# Designing a minibinder for GTPase Era

The target is GTPase Era from Chlorobiaceae.

Target sequence: MQPPLFSCGHVTFVGAPNAGKSTLLNRLLDHKLSIVTPKPQTTRKKITGIYHDDRSQIIILDTPGIMDPKQSLHESMLEITRRSLRESDVIVALIPFQKGDEPIDRKFASELIEQWVKPTGKPFVIALNKADLVPEETAKEAQTEIISKYKPVATLALSALTGGNIPELVELLRPLLPFDEPIWPDDILSTEPERFFVGEIIREKIFLQYGREIPYSTEVVIDEFKEQHENNPSRKELIRCSVIVERNSQKQIIVGQKGAAIKKLGQAARKEIEELLDRPVYLEIFVKVRPDWRKKKNLLKSYGY

Starting binder sequence: FSTPRIEKLRRMARRYREGGPESAMEFLHILDRVIYGPAGLTPEEVEEAFKIQRAVMKWILKNR

The predicted pose of the binder on its target:
């Protein structure tokens, strides 16, 4: 019996500032089993958030600049926007309903879709936000028109304000994404601060113990964090982590002669973890070589990590 | 040990802690980018930044 398929991919939301993107994304990220919003810093704000549940991981890319049609865009910001669209597996074009005789701004919709979305060649969904502002039959008529004119893969009328049809957006996007394992590991997506703190302590000890490229070219992943001391005080908390490197030569440096360096690393990290958690800890550190890891780390760095 | 950059980080740590544990977590993410990013901290500054990080971690666990 094969395990359930997991979908993982990149989605870009594009629309005007009044389209309700921020409200929609806040609602979307609040509706999942595991909510993590990485807070990218610097001028490279490529990821707005990560939606993660048992069946999918959706990496939401940011498109500054397109959201404000009156804003003068620097050429580098235009290229960042184009790159985000090209890196997407699916694009969501966000068009708000409005009160009055013209329920959607047809000029804006045409400009967004014809000039920015369609040239990418990517599958796209048209999400009509603020459905609470119009009668249901008006929303259905707009969806029919949008399908006929722009031929999106799908359309959905929703309300970020009320939360209407936001779970349906996830269900609609999931089959449009590649079937692939998650890019972001569970320990980063957890709201449990102890996993994050343990990882940071191990990174600190790597930074202090090793020189040159090692501190900047390793990744620390918490594979297992089992709290068992409370249920059985004679047992220690179990923590297993992986230090991921690209080359076997880096692994040899971290491990050291006869394992002496990794033993020193583990003892120093365990001491600080026990002091922080105020609980006894059994810590195992494995070093894994993943030659493709640098490509994934460069991707994460492009997102501001 | 102290430099203007380290004093700024200490002031930020205090200010973010005043905003509660969730605010203090935000500071830890900022500090991570300062330590491992292009800011170019000296080795002595990095060591002090780790001390600030640990103090904030402890504070979060006591005040969550």

Every structure and binding outcome described here comes from computational prediction, and none has been measured.

## The surface around target Glu200 and Phe207

What does D32W/F50H do to the starting design? Binder Asp32, in helix 2, forms a salt bridge with target Arg203 but lies near the like-charged Glu200. Binder Phe50, in helix 3, rests against target Glu204 and Phe207.

Computed binding goes down sharply, so the starting design remains the template, meaning the best design so far and the basis for the next variant. No reliable bound pose emerges. Tryptophan may be too bulky, or histidine too polar to partner target Phe207, but the two effects cannot be separated.

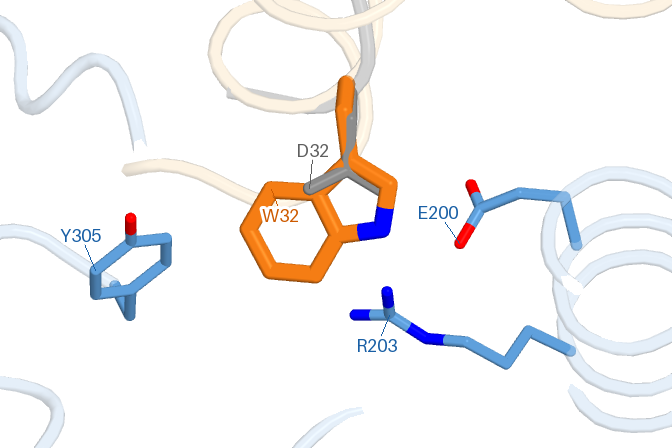
D32W overlaid on the template's pose, with the old side chain in gray, the new one in orange and target Glu200, Arg203 and Tyr305 in blue. The close-ups each come from a single predicted structure, whose polar contacts are dashed; the description keeps to bonds found in a majority of the models.

How does Q53L fare, given that binder Gln53 in helix 3 hydrogen-bonds to target Glu200?

It sends computed binding far down. Leucine still touches target Glu200, but the pose shifts: binder Asp32 and Tyr36 gain contacts, while binder Arg54 leaves target Ile201. Covering a carboxylate with a nonpolar group while removing its hydrogen bond probably costs more than the new contacts return.

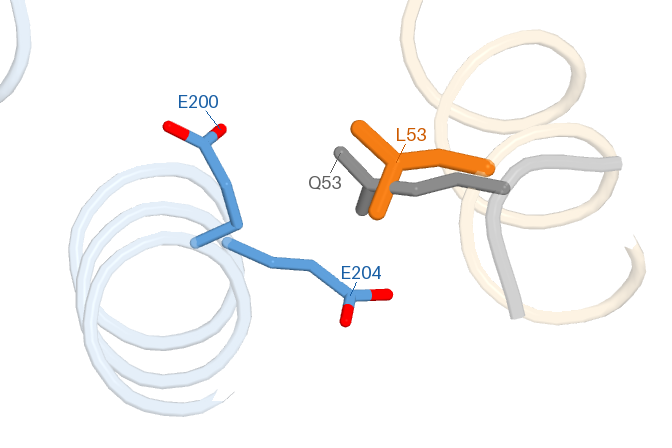
Q53L beside target Glu200 and Glu204.

What follows from Y36E, in helix 2, where binder Tyr36 lies against target Arg203 and Phe207?

Computed binding drops steeply, and the binder cannot be placed with confidence. Glutamate could in principle pair with arginine, but it likely suits the target's Phe207 ring and nearby acidic residues poorly.

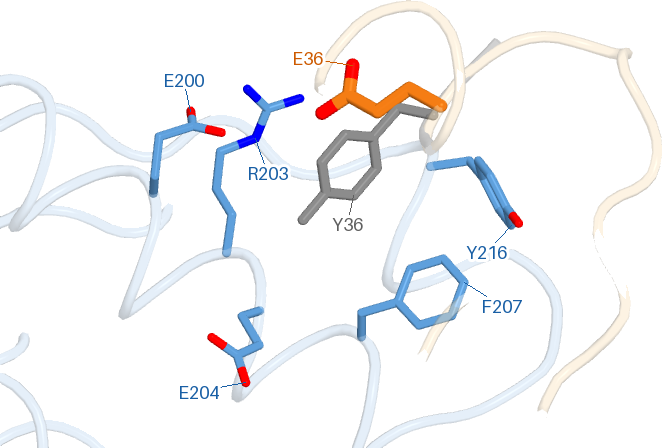
Y36E overlaid on the template's pose, near target Glu200, Arg203, Glu204 and Phe207.

What happens with D32Q, which removes the binder's negative charge next to target Glu200 and Arg203?

Computed binding goes up, and this variant becomes the template. Binder Gln32 gives up the salt bridge, but now touches target Glu200 and hydrogen-bonds to it. A neutral amide can donate a hydrogen bond where a carboxylate would be repelled, which probably explains the gain.

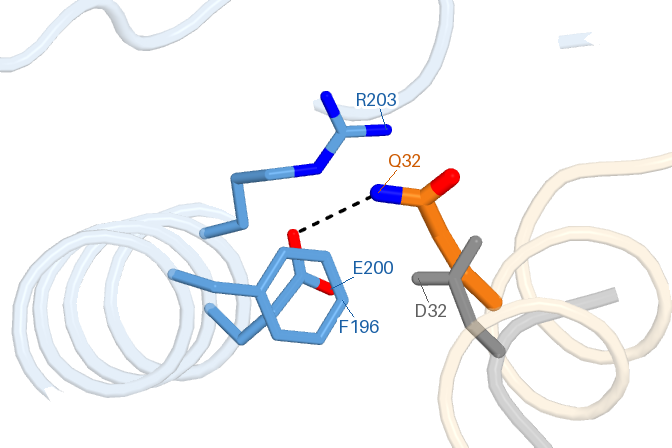
D32Q with target Phe196, Glu200 and Arg203.

## The patch around target Phe197 and its neighbors

What is the effect of L28D/I60V? Binder Leu28 in helix 2 sits against target Phe196 and Phe197, and binder Ile60 in helix 3 also meets Phe197.

Computed binding falls a long way, with no dependable pose. A charge against two aromatic rings is a plausible cause, although the shorter valine may contribute too.

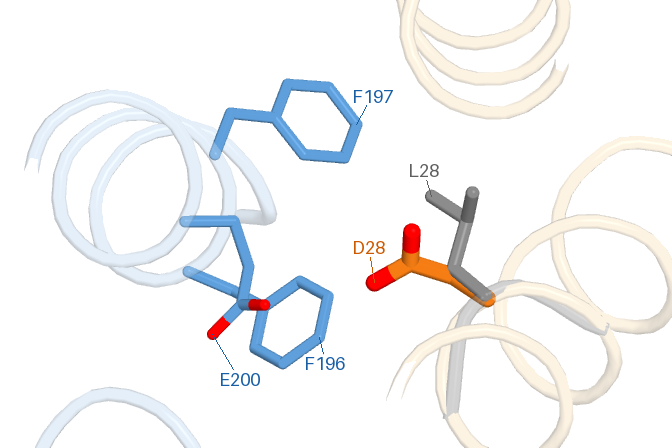
L28D overlaid on the template's pose, near target Phe196, Phe197 and Glu200.

How does helix 3 respond to R54K/L61V? Binder Arg54 touches target Ile201 and forms salt bridges with Glu204 and Glu272. Binder Leu61 contacts target Glu194, Phe197 and Leu276.

The pair takes computed binding far down and leaves the pose uncertain. Both edits preserve chemical class, so shape and reach may matter: lysine may bridge two glutamates less well, and valine may fall short of the patch.

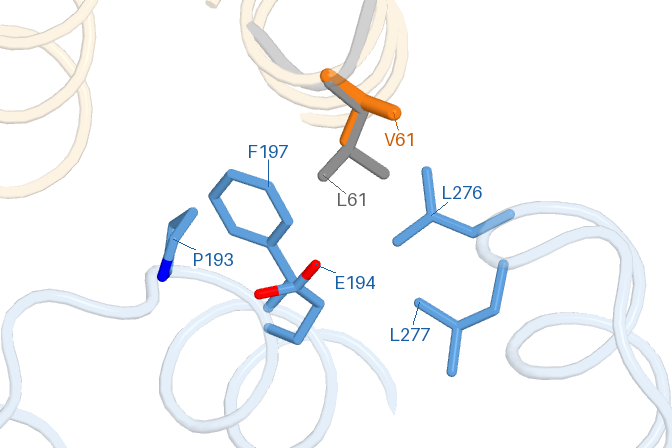
L61V overlaid on the template's pose, near target Glu194, Phe197 and Leu276.

What comes of Y36H/R54Y? In this template, binder Tyr36 leans on target Arg203, while binder Arg54 meets target Ile201, Glu204 and Glu272.

There is a large fall in computed binding, and no convincing complex is predicted. Tyrosine cannot replace arginine's salt bridges, which is a likely cost, though the histidine's share is unknown.

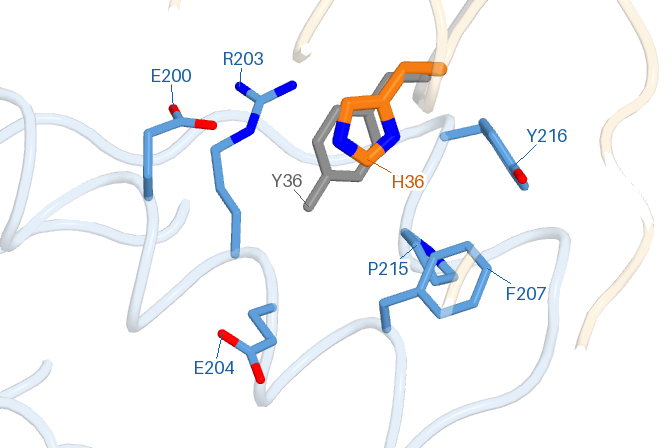
Y36H overlaid on the template's pose, near target Arg203, Phe207 and Tyr216.

What if V46M/M57A lengthens one side chain in helix 3 and shortens another? Binder Val46 touches target Phe207, and binder Met57 spans target Phe197, Glu200 and Leu276.

Computed binding goes down heavily. Binder Met46 keeps the Phe207 contact and binder Gln53 settles against target Glu200, but binder Ala57 reaches only Phe197. The space left by the smaller residue may be responsible, though this variant does not isolate it.

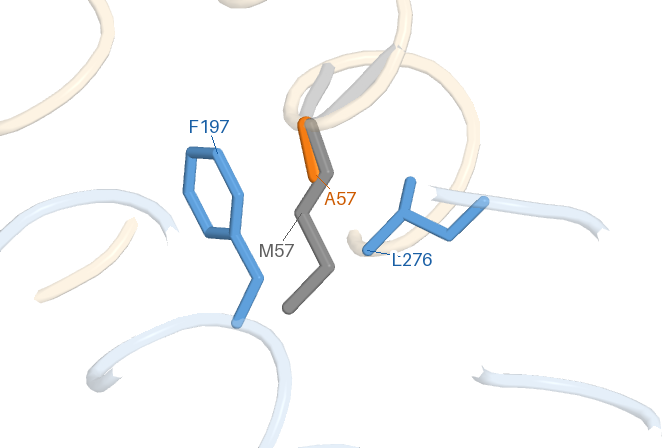
M57A near target Phe197 and Leu276, with the old binder overlaid on the new pose.

## The Trp184 loop and the target's helical face

Where does E26L/H29F, in helix 2, lead? Binder Glu26 paired with target Lys39 at the start but has no steady partner in this template. Binder His29 touches target Phe196.

Computed binding stays about level, and the template is kept. In a shifted pose, binder Leu26 meets target Trp184, while binder Phe29 trades target Phe196 for Ile183, Pro185 and Ile188. This region seems to accept nonpolar groups, with gains and losses perhaps cancelling.

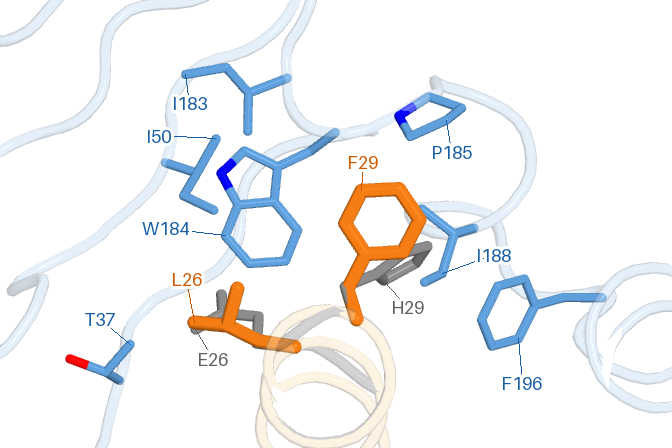
E26L/H29F near target Ile183, Trp184, Pro185, Ile188 and Phe196, with the old binder overlaid on the new pose.

What does I35Y/L61S bring? Binder Ile35 in helix 2 only grazes target Tyr216, while binder Leu61 sits among target Glu194, Phe197 and Leu276.

Computed binding ends up far lower, without a trustworthy pose. Small, polar serine probably cannot supply leucine's hydrophobic contact, although the added tyrosine could also interfere.

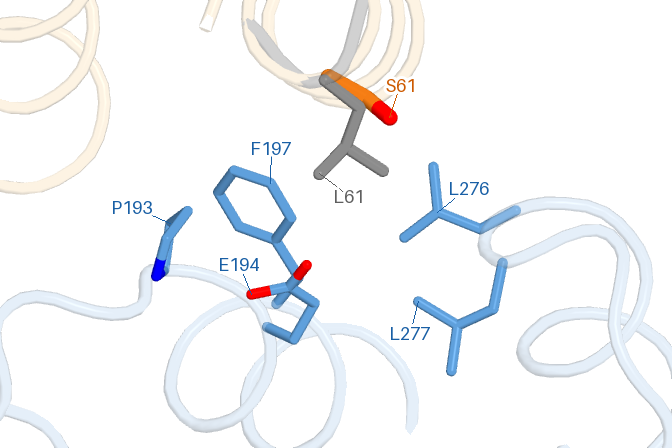
L61S overlaid on the template's pose, near target Glu194, Phe197 and Leu276.

How does M57S play out, where binder Met57 contacts target Phe197, Glu200 and Leu276?

This edit alone drives computed binding far down, and the binder finds no clear placement. Together with the earlier alanine variant, it suggests that the site needs a long, nonpolar side chain to fill it.

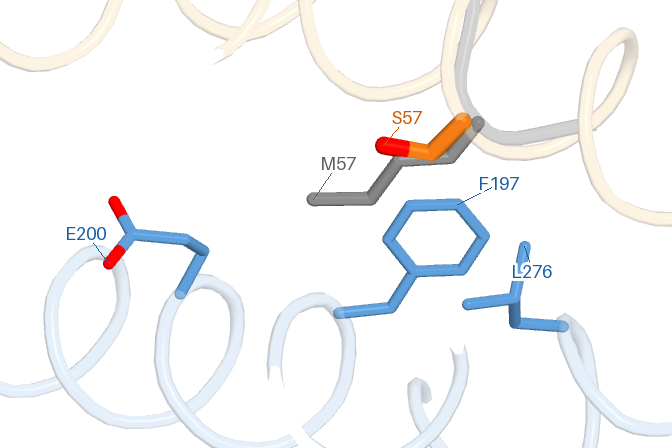
M57S overlaid on the template's pose, near target Phe197, Glu200 and Leu276.

What happens when Y36V replaces the binder ring resting on target Arg203 with a small, branched group?

Computed binding is essentially unchanged, so the edit is not carried forward. The pose shifts, with binder Val36 touching target Arg203 and Phe207. Binder Ile35 also reaches Phe207, and binder Gln53 presses against target Glu200. Set beside the glutamate and histidine variants, this suggests that nonpolar surface matters more here than a ring.

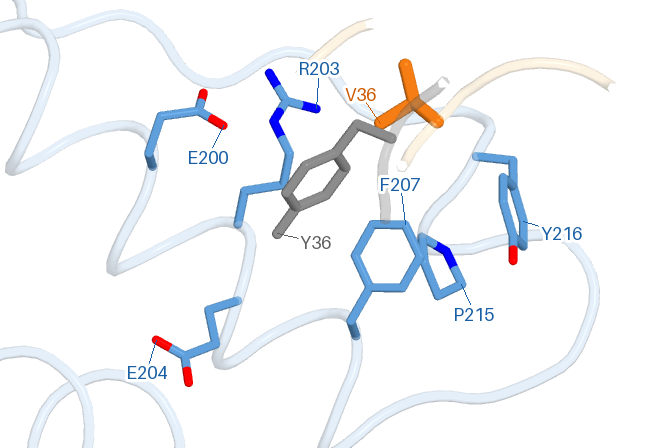
Y36V with target Arg203, Phe207 and Tyr216.

What does L61R do at the spot where binder Leu61 meets target Glu194, Phe197 and Leu276?

Down goes computed binding, by a wide margin, and no pose is well supported. Although the target offers a glutamate here, its hydrophobic residues probably dominate. All three variants that replace this leucine fit that reading, and this one isolates the position.

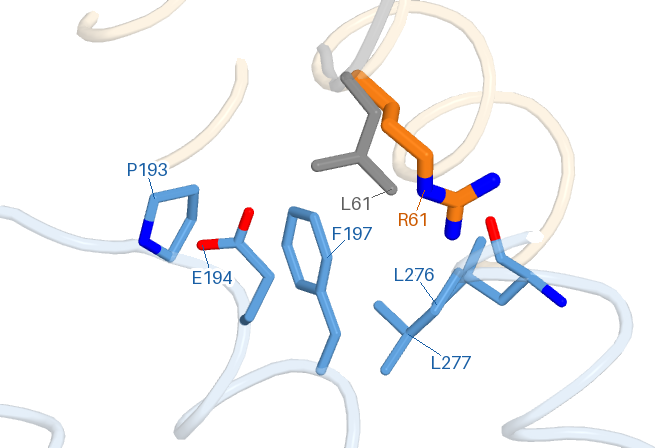
L61R overlaid on the template's pose, near target Glu194, Phe197 and Leu276.

How does P43Q/R54L compare with the template? Binder Pro43 in helix 3 has no lasting target contact, while binder Arg54 touches target Ile201 and pairs with Glu204 and Glu272.

Computed binding sinks far below the template's, and the bound arrangement is unresolved. The loss of the salt bridges is a likely cause. Each Arg54 replacement has come with a second edit, however, so its importance remains an inference.

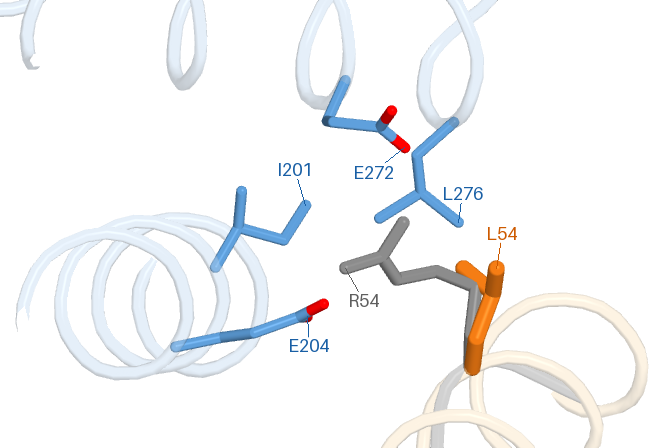
R54L overlaid on the template's pose, near target Ile201, Glu204 and Glu272.

## The rim from target Ile183 to Phe196

What results from H29M, which swaps the binder histidine against target Phe196 for a flexible, nonpolar side chain?

Computed binding goes down. Binder Met29 keeps target Phe196 and adds Ile183, Trp184 and Pro185, while binder Tyr36 regains target Phe207. These added contacts do not explain the decline.

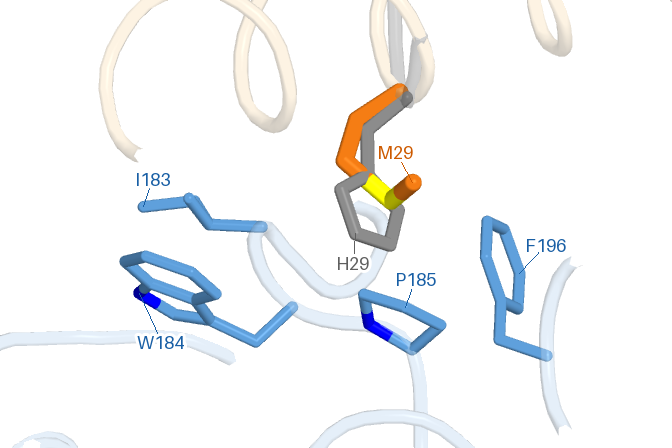
H29M near target Ile183, Trp184, Pro185 and Phe196, with the old binder overlaid on the new pose.

What about R64S, in the loop at the binder's C terminus, where Arg64 forms a salt bridge with target Glu194?

The edit brings computed binding down steeply. Serine holds no steady contact, and the pose shifts. Binder Leu28 loses target Phe196, binder Gln32 loses its packing against target Glu200, and binder Arg54 loses target Ile201. The terminal salt bridge may therefore help to align both contacting helices.

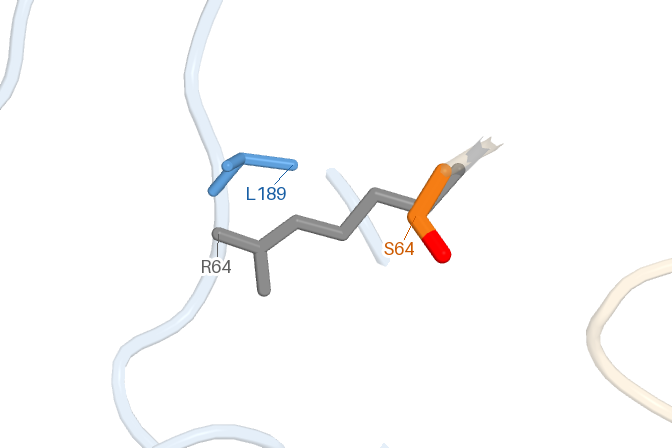
R64S near target Leu189, with the old binder overlaid on the new pose.

What does E26M/E47V change, when neither binder Glu26 in helix 2 nor binder Glu47 in helix 3 has a steady target partner?

Computed binding goes up, making this variant the template. The pose shifts and binder Met26 rests on target Trp184, while binder Val47 still lacks a stable contact. Methionine against the indole ring may help, as may removing negative charge from a binder that faces many glutamates. Neither edit can take sole credit, and Leu26 reached the same tryptophan earlier in a pair that brought no net gain.

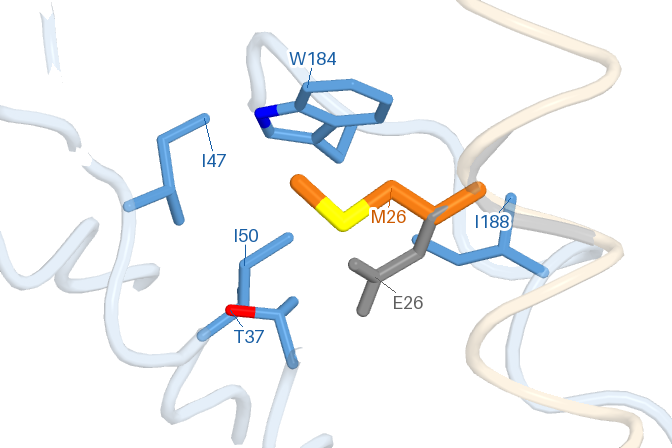
E26M near target Trp184 and Ile188, with the old binder overlaid on the new pose.

## The whole interface

The best design overall carries E26M/D32Q/E47V. Its computed binding is far above that of the starting design, and its interface is predicted with confidence.

Final binder sequence: FSTPRIEKLRRMARRYREGGPESAMMFLHILQRVIYGPAGLTPEEVVEAFKIQRAVMKWILKNR

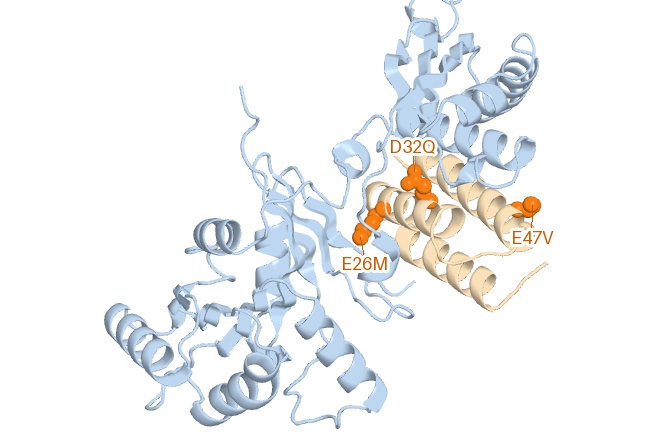
The final complex, with the target in pale blue, the binder in pale orange and the side chains that differ from the start as orange spheres.

The predictions favor a binder that covers the target's Phe196, Phe197 and Leu276 with well-fitted nonpolar side chains. Single edits support methionine at binder position 57 and leucine at 61, while the case for binder Leu28 and Ile60 rests on a paired edit. Near target Arg203 and Phe207, binder position 36 accepts tyrosine or valine, and binder Val46 and Phe50 supply further nonpolar contact.

Around this core, the predictions favor polar partners for the target's glutamates: neutral amides at binder positions 32 and 53 for Glu200, arginine at 64 for Glu194, and probably arginine at 54 for Glu204 and Glu272. At the rim, they favor keeping binder His29 and introducing Met26 together with Val47.

They disfavor shortening or charging the binder's hydrophobic core, placing acidic residues near target Glu200, replacing a hydrogen bond to that glutamate with nonpolar contact, and removing the arginines that form salt bridges.